# Side-chain replacements in a nanobody against an archaeal EF-Tu-like domain

The target is a translation elongation factor EFTu-like domain-containing protein from unclassified archaea, possibly a single domain of it. The site consists mainly of β-strands, with neighbouring loops.

Target sequence: MGEFLIQSPFADGDEMVLQGIVQSGTVYIGTRLKLIGVEAAVISIEQFNKKISSASQGMNVGLRIKRVKDAEHLSDKIVEF

Starting nanobody: QVQLQESGGGLVQPGGSLRLSCAASGSISSFNSMGWYRQDPGKGRELVALILKRGKTVYAGSVKGRFTISRDNAKNTVYLEMSSLKPEDTAVYYCNAILITGPSGSEEFWGQGTQVTVSS

Predicted complex (target, then binder):
Amino acid sequence: MGEFLIQSPFADGDEMVLQGIVQSGTVYIGTRLKLIGVEAAVISIEQFNKKISSASQGMNVGLRIKRVKDAEHLSDKIVEF
Amino acid sequence: QVQLQESGGGLVQPGGSLRLSCAASGSISSFNSMGWYRQDPGKGRELVALILKRGKTVYAGSVKGRFTISRDNAKNTVYLEMSSLKPEDTAVYYCNAILITGPSGSEEFWGQGTQVTVSS
């Protein structure tokens, strides 16, 4: 349905933020990202230190999720949602 | 602060080619991505092509196979080679660069835009 390009994962305790760019579709809070081997729900969407409700094609945003293991493998990956 | 300057836009007939250049005022090797967006009158700005720090390229479906993004880090310049141009490619094309500074922060840099018009 949609695609998100992950540029940089950042750990933040039991959560993490995936900084990247929406390639297609629209991401909302609660959207489930199909990561490698797991699915993660978007807890919040941040842009320029502000929380926003959605992100559409071309937007550079941080997607906050529950922390996943081996996050270093996500850099430069396109994930579906 | 890095400044981006586009060039190479113009008027071209359908099926024609153009090469856009985006010259940066400083080093581009540290940006997480650079790329091209375009804005058609009456529509929002859309992503056209990206080149990532490690060289991966990503294209919008509407331009894949017709456009090629590349960069020259020694010249601090990113290029968009456009071929098989269609009237639908008519837009202002903007160069963009993104530097990710942390989990909540990034810096975006935009050029002033260059007009591409595809018309008979």
């Amino acid at each position: 349905m949609g695609e998100f390009l992950i540029q940089s994962p950042f750990a933040d305790g039991d959560e993490m933020v995936l900084q990247g760019i929406v390639q297609s579709g629209t991401v909302y809070i609660g959207t489930r990202l199909k990561l490698i081997g797991v699915e993660a729900a978007v807890i919040s969407i941040e842009q320029f230190n502000k929380k926003i409700s959605s992100a559409s094609q071309g937007m550079n945003v941080g997607l906050r999720i529950k922390r996943v293991k081996d996050a270093e493998h996500l850099s430069d990956k396109i994930v579906e949602f | 602060q890095v400044q981006l300057q586009e060039s190479g836009g113009g008027l071209v007939q359908p099926g024609g080619s153009l090469r856009l250049s985006c010259a940066a005022s400083g080093s581009i090797s540290s940006f997480n991505s650079m790329g091209w967006y375009r804005q058609d009158p009456g529509k929002g700005r859309e992503l056209v092509a990206l080149i990532l720090k490690r060289g991966k390229t990503v294209y919008a479906g509407s331009v894949k196979g017709r456009f090629t993004i590349s960069r020259d880090n020694a010249k601090n310049t990113v290029y968009l080679e456009m071929s098989s141009l269609k009237p639908e490619d008519t837009a202002v094309y903007y160069c963009n660069a993104i530097l990710i500074t942390g989990p909540s922060g990034s810096e975006e840099f935009w050029g002033q835009g260059t007009q591409v018009t595809v018309s008979s």

All structures and binding effects described here are computed, not measured in the laboratory. Numbering is sequential along each chain and follows no antibody scheme.

In the starting model, nanobody CDR1 hydrogen-bonds to target Q7, while framework Y37 and L47 engage target Q57 and G58. CDR2 covers target L5, I21, Q23, D76 and I78, and CDR3 reaches across target F10, Q19 and N60. Each mutant is made from, and compared with, the running best, initially the starting nanobody.

## N32Y and S106I

The N32Y, S106I mutant is strongly disfavored by the calculation. Originally, the backbone of CDR1 N32 hydrogen-bonds to target Q7, and CDR3 S106 bonds to target N60. The mutant cannot be placed reliably; the lost hydroxyl or the added bulk could be responsible.

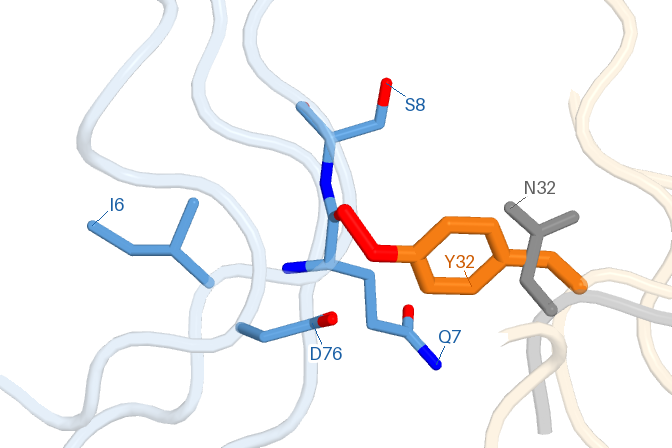
N32Y near target Q7, S8 and D76, with the old side chain gray, the new one orange and target residues blue. The close-ups each come from a single predicted structure, whose polar contacts are dashed; the text goes by what most predictions agree on, which may be fewer bonds.

## R54K and I98P

Together, R54K and I98P are predicted to be very harmful. CDR2 R54 only grazes target D76, whereas CDR3 I98 rests against target I21 and N60. No dependable complex emerges, perhaps because proline removes that packing and constrains the backbone.

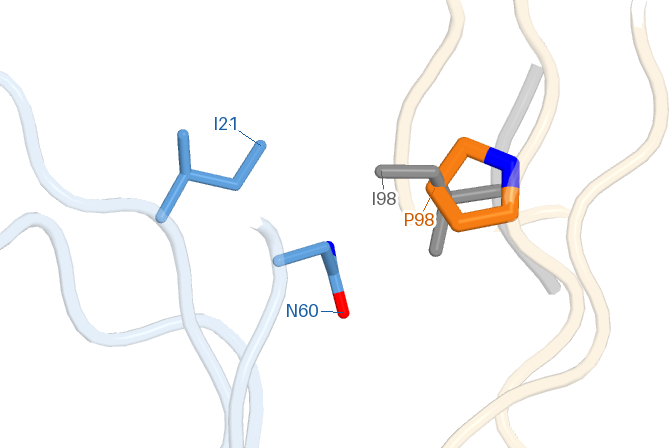
I98P beside target I21 and N60.

## L52F and S106N

L52F with S106N is far inferior by the score. CDR2 L52 fits against target L5 and D76, and binder S106 bonds to target N60. Both replacements keep their general chemistry but grow larger, suggesting limited room, although the new contacts are undetermined.

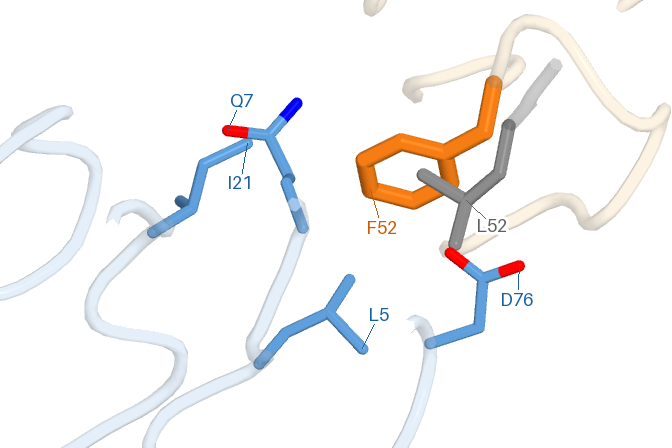
L52F among target L5, Q7, I21 and D76.

## P103T and S104D

The calculation heavily disfavors P103T with S104D. In CDR3, P103 lies on target F10 and V17 and bonds through its backbone to target Q19, while S104 pairs backbones with target N49. The mutant's position is uncertain; a loosened loop or an unwelcome negative charge may be the cause.

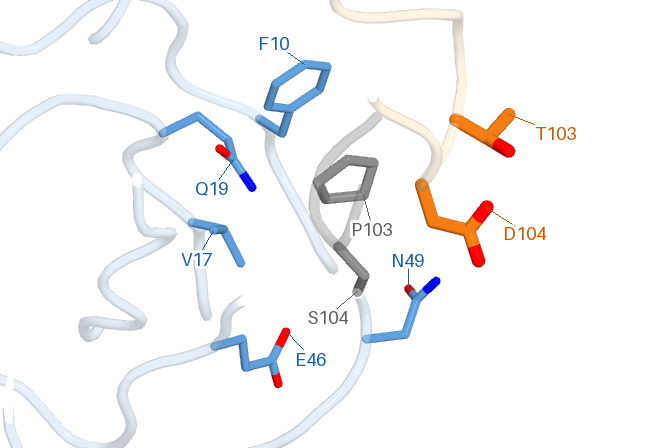
P103T and S104D, overlaid on the earlier pose, near target F10, V17, Q19 and N49.

## G102M and E107L

G102M with E107L is predicted to be helpful and becomes the running best. In CDR3, G102 brushes target F10 and Q19, M102 brushes only F10, and neither residue at 107 holds a steady contact. Binder E108 gains a hydrogen bond to target N60, while the backbone bonds from binder P103 and S104 disappear. This mixed exchange does not clearly explain the gain.

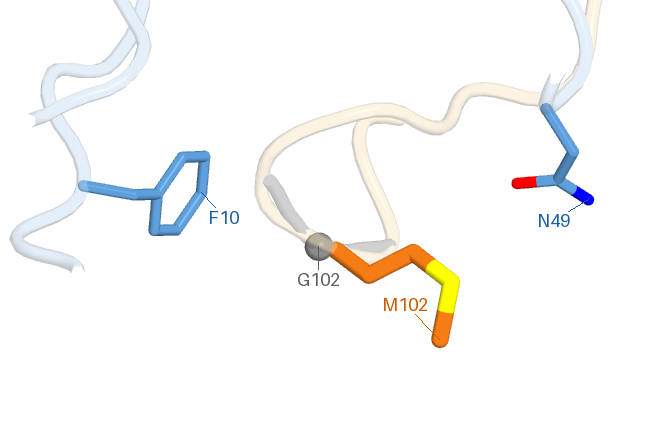
G102M near target F10 and N49.

## I100N, S104Y and S106H

Combining I100N, S104Y and S106H gives a much inferior mutant by the score, with no trustworthy placement. CDR3 I100 had covered target Q7, S8, F10 and Q19, packing that polar asparagine may fail to supply. Rings also replace two binder serines: S104, which skims target V17, Q19 and E46, and S106, the partner of target N60.

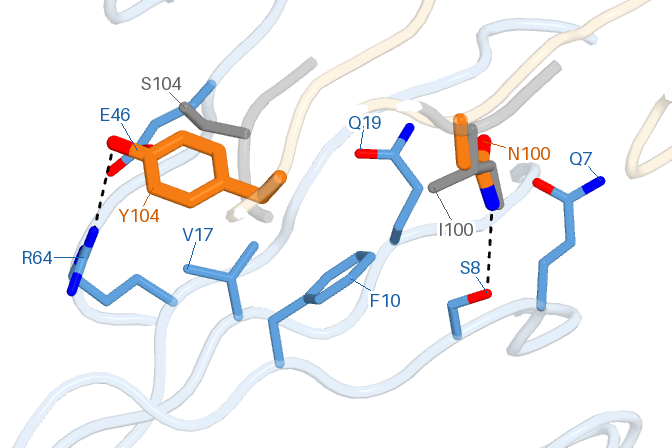
S104Y and I100N amid target Q7, F10, V17 and Q19.

## R54N and P103W

R54N with P103W is sharply disfavored by the calculation. In the running best, binder R54 and P103 make only glancing contact with target D76 and F10, respectively. Such light contacts hardly explain why the mutant finds no reliable pose, though tryptophan may be hard to accommodate.

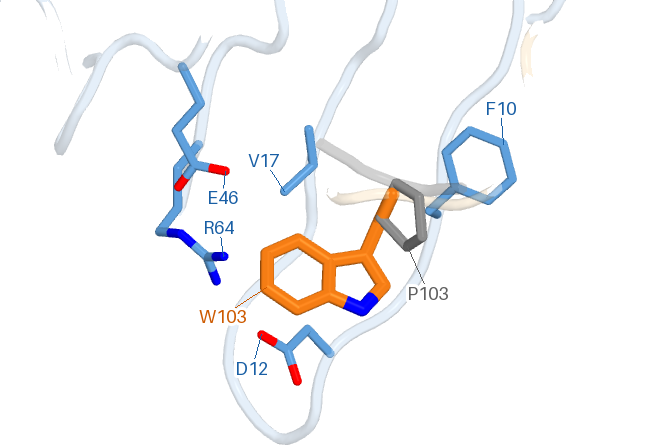
P103W near target F10, D12, V17 and R64.

## K56I, S106G and E108Q

Substantial harm is predicted for K56I, S106G and E108Q together. CDR2 K56 hydrogen-bonds to the backbone of target D76, and binder S106 and E108 both bond to target N60. Isoleucine and glycine offer no side-chain hydrogen bonds, so both regions may weaken, but the new arrangement is unresolved.

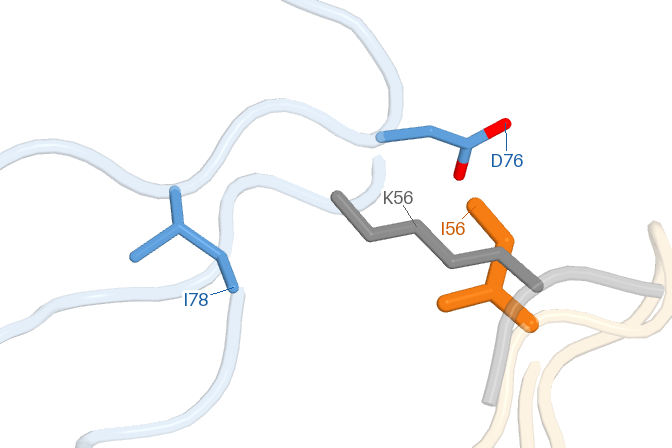
K56I beside target D76 and I78.

## L50R and P103R

L50R with P103R is superior by the score, and both replacements are carried forward. CDR2 R50 lies against target I21 as leucine did, plausibly using its aliphatic stem. Binder R103 loses proline's light touch on target F10 and has no stable partner in this model. Binder K56 trades its bond to target D76 for packing against target I78, and binder E108 adds packing against target N60. Neither arginine can be credited alone.

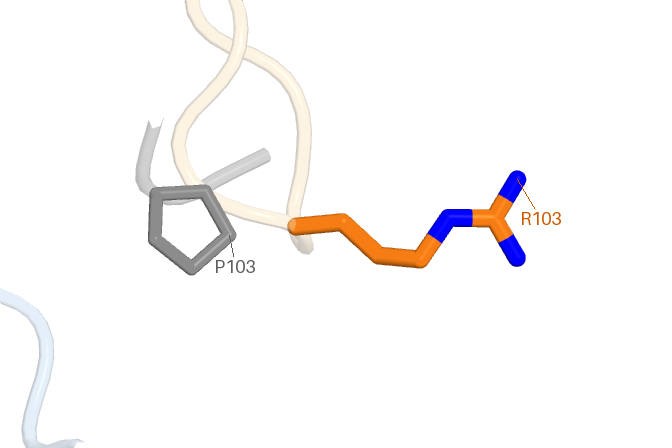
P103R, with the old binder overlaid on the new pose and no target residue near enough to draw.

## R54K, M102G and S104T

The calculation favors R54K, M102G and S104T together, making this mutant the running best. Binder T104 hydrogen-bonds to target N49, where serine only grazed target Q19, and the restored G102 again brushes target F10 and Q19. Binder K54 gives up the salt bridge that R54 had by now formed with target D76, but binder K56 regains its bond there. Binder I100 loses packing against target S8. The added hydrogen bonds may outweigh these losses.

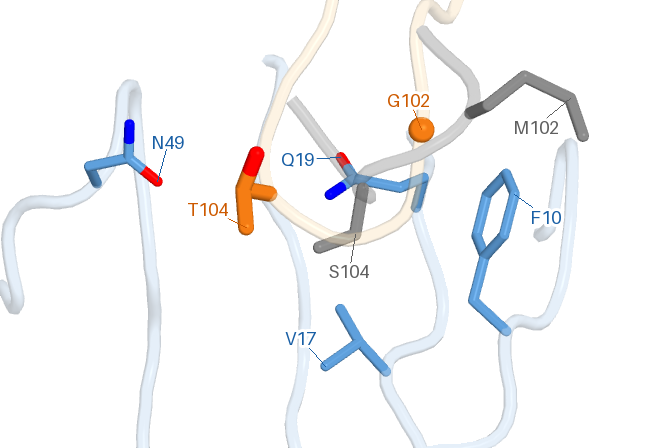
S104T and M102G near target F10, V17, Q19 and N49.

## K54R, T57E and T104S

K54R, T57E and T104S are predicted to be harmless but no improvement, so the running best stands. Binder R54 restores the salt bridge to target D76, while binder S104 and K56 lose their bonds to target N49 and D76. Binder R103 gains a bond to the backbone of target A11, and CDR2 position 57 still lacks a steady contact. Gains and losses appear to cancel.

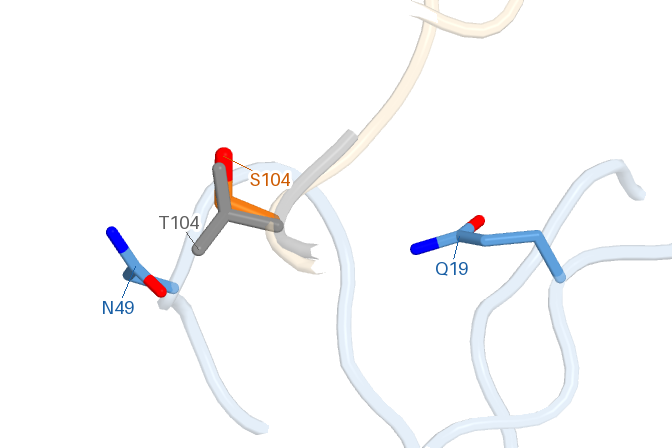
T104S beside target Q19 and N49.

## N32L, S33T and S106W

By the score, the N32L, S33T, S106W mutant is greatly inferior. In CDR1, N32 had skimmed target Q7 and S8, and S33 had bonded to Q7. No credible pose results. Tryptophan may not fit where binder S106 bonds to target N60, though the CDR1 replacements could also contribute.

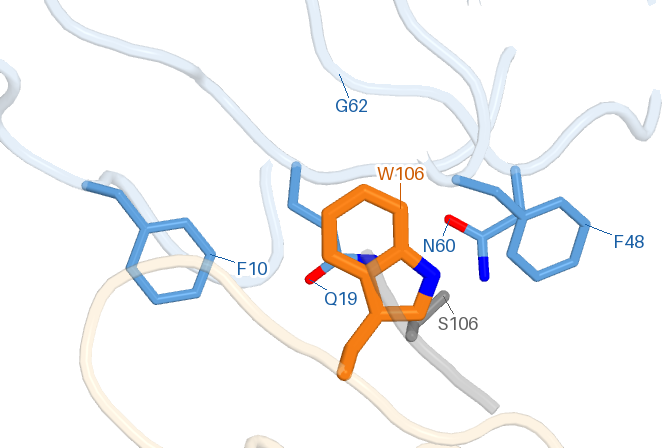
S106W among target F10, Q19, F48 and N60.

## Y59F, G102R and T104A

Y59F, G102R and T104A are jointly predicted to be highly harmful. CDR2 F59 loses a faint contact with target Q23, and binder R102 merely grazes target F10. Binder A104 packs against F10 but forfeits the bond to target N49. Binder R103, which in the running best now lies on target F10 and forms a salt bridge with target D12, loses both interactions. This suggests an unfavorable rearrangement of CDR3.

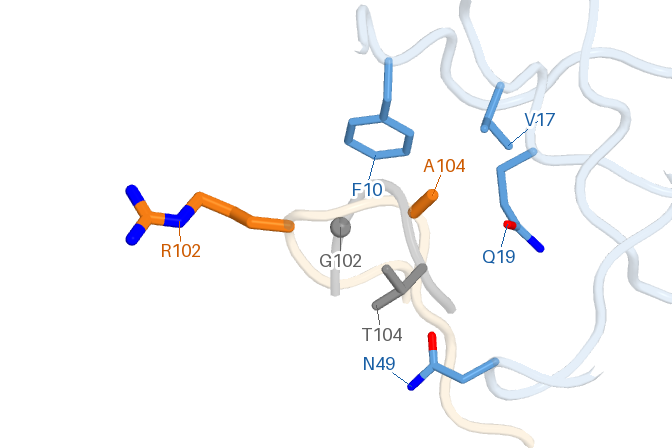
T104A and G102R near target F10, V17, Q19 and N49.

## S33P, R50Y and G105V

The calculation strongly disfavors S33P, R50Y and G105V, leaving their contacts uncertain. Proline may remove the bond from binder S33 to target Q7, and tyrosine puts a rigid ring where binder R50 meets target I21. Valine could also restrict CDR3 at G105, which lightly touches target Q19.

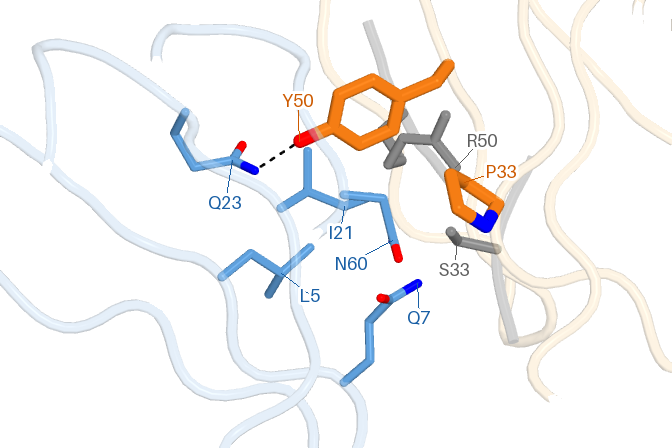
R50Y and S33P near target L5, Q7, I21 and Q23.

## K54R and E108M

K54R with E108M is far inferior by the score. Binder R54 again forms its salt bridge to target D76 as binder K56 loses its bond there. Binder M108 still packs against target N60 but lacks glutamate's hydrogen bond. Since K54R also appears in a harmless mutant, suspicion falls on E108M, though it is never tested alone.

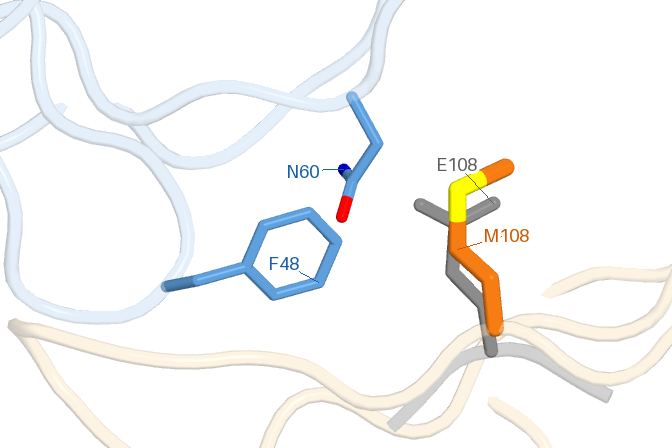
E108M beside target F48 and N60.

## S33R, I98T and E108Y

The combination of S33R, I98T and E108Y is predicted to be severely harmful. It alters binder S33, bonded to target Q7, and binder I98 and E108, which both meet target N60. Crowding, or weaker hydrophobic contact with target I21, is plausible, but no reliable structure distinguishes them.

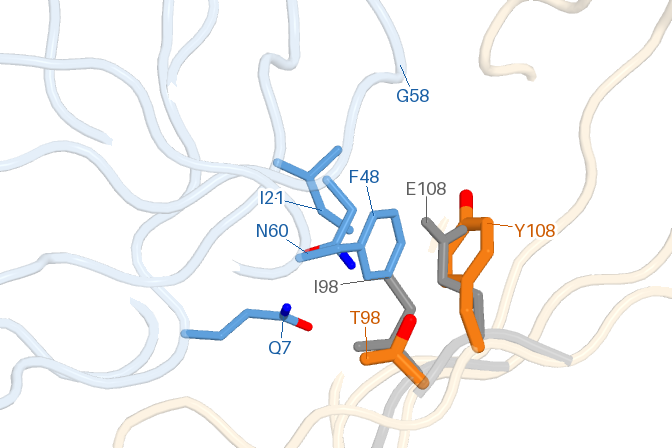
E108Y and I98T, overlaid on the earlier pose, near target I21, F48 and N60.

## L52F and E108Y

L52F with E108Y is heavily disfavored by the calculation. Aromatic rings replace binder L52, against target L5 and D76, and binder E108, against target N60. Like the earlier mutants carrying either replacement, this one cannot be positioned with confidence, consistent with poor accommodation of one or both rings.

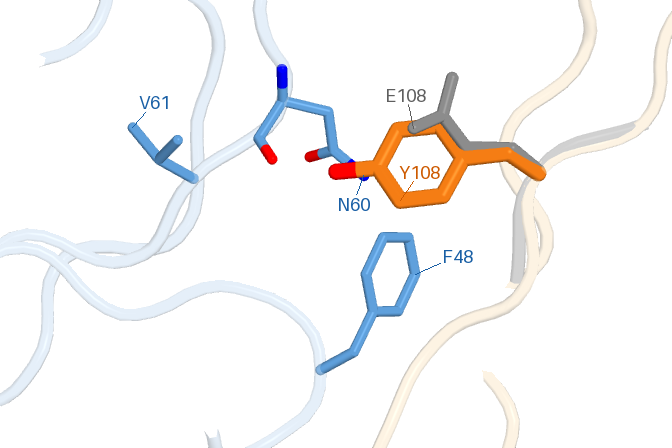
E108Y, overlaid on the earlier pose, near target F48, N60 and V61.

## L52Q and E108D

L52Q with E108D is much inferior by the score. Binder Q52 keeps its packing and adds a hydrogen bond to target D76, while binder K56 exchanges its own bond there for packing. The shorter binder D108 bonds to target N60 but no longer packs against it. The cost may lie in that reduced reach, or in placing a polar amide against target L5.

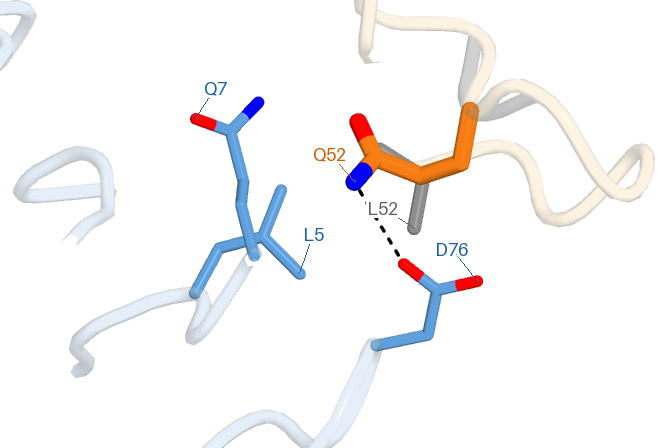
L52Q among target L5, Q7 and D76.

## What the target wants from a binder

The overall best is the mutant obtained with R54K, M102G and S104T. Far superior to the start by the score, it differs from it by L50R, R54K, P103R, S104T and E107L.

Final nanobody: QVQLQESGGGLVQPGGSLRLSCAASGSISSFNSMGWYRQDPGKGRELVARILKKGKTVYAGSVKGRFTISRDNAKNTVYLEMSSLKPEDTAVYYCNAILITGRTGSLEFWGQGTQVTVSS

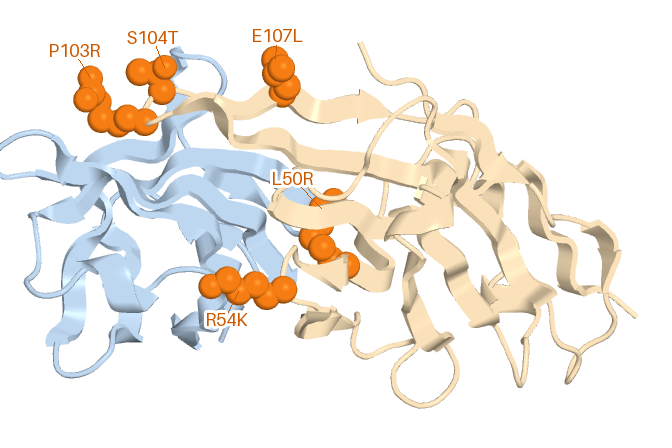
The final complex, with the target pale blue, the binder pale orange and side chains that differ from the start as orange spheres.

The predictions favor aliphatic packing across the strands: binder L52 on target L5, V58 on target I78, I98 and R50 on target I21, and I100 on target F10. Framework Y37 and L47 hold the target loop at Q57 and G58.

Around this packing, they favor polar partners: binder S33 for target Q7, K56 for the backbone of target D76, T104 for target N49, and a positive R103 for target D12. Target N60 is best served by a small serine at binder 106 and, at 108, a glutamate that both packs and hydrogen-bonds.

The predictions argue against replacing binder S106 or E108, putting an aromatic or polar residue at 52, or giving up the isoleucines at 98 and 100. An extra salt bridge from binder 54 brings no evident predicted advantage. Because every mutant combines replacements, these position-specific preferences remain inferences.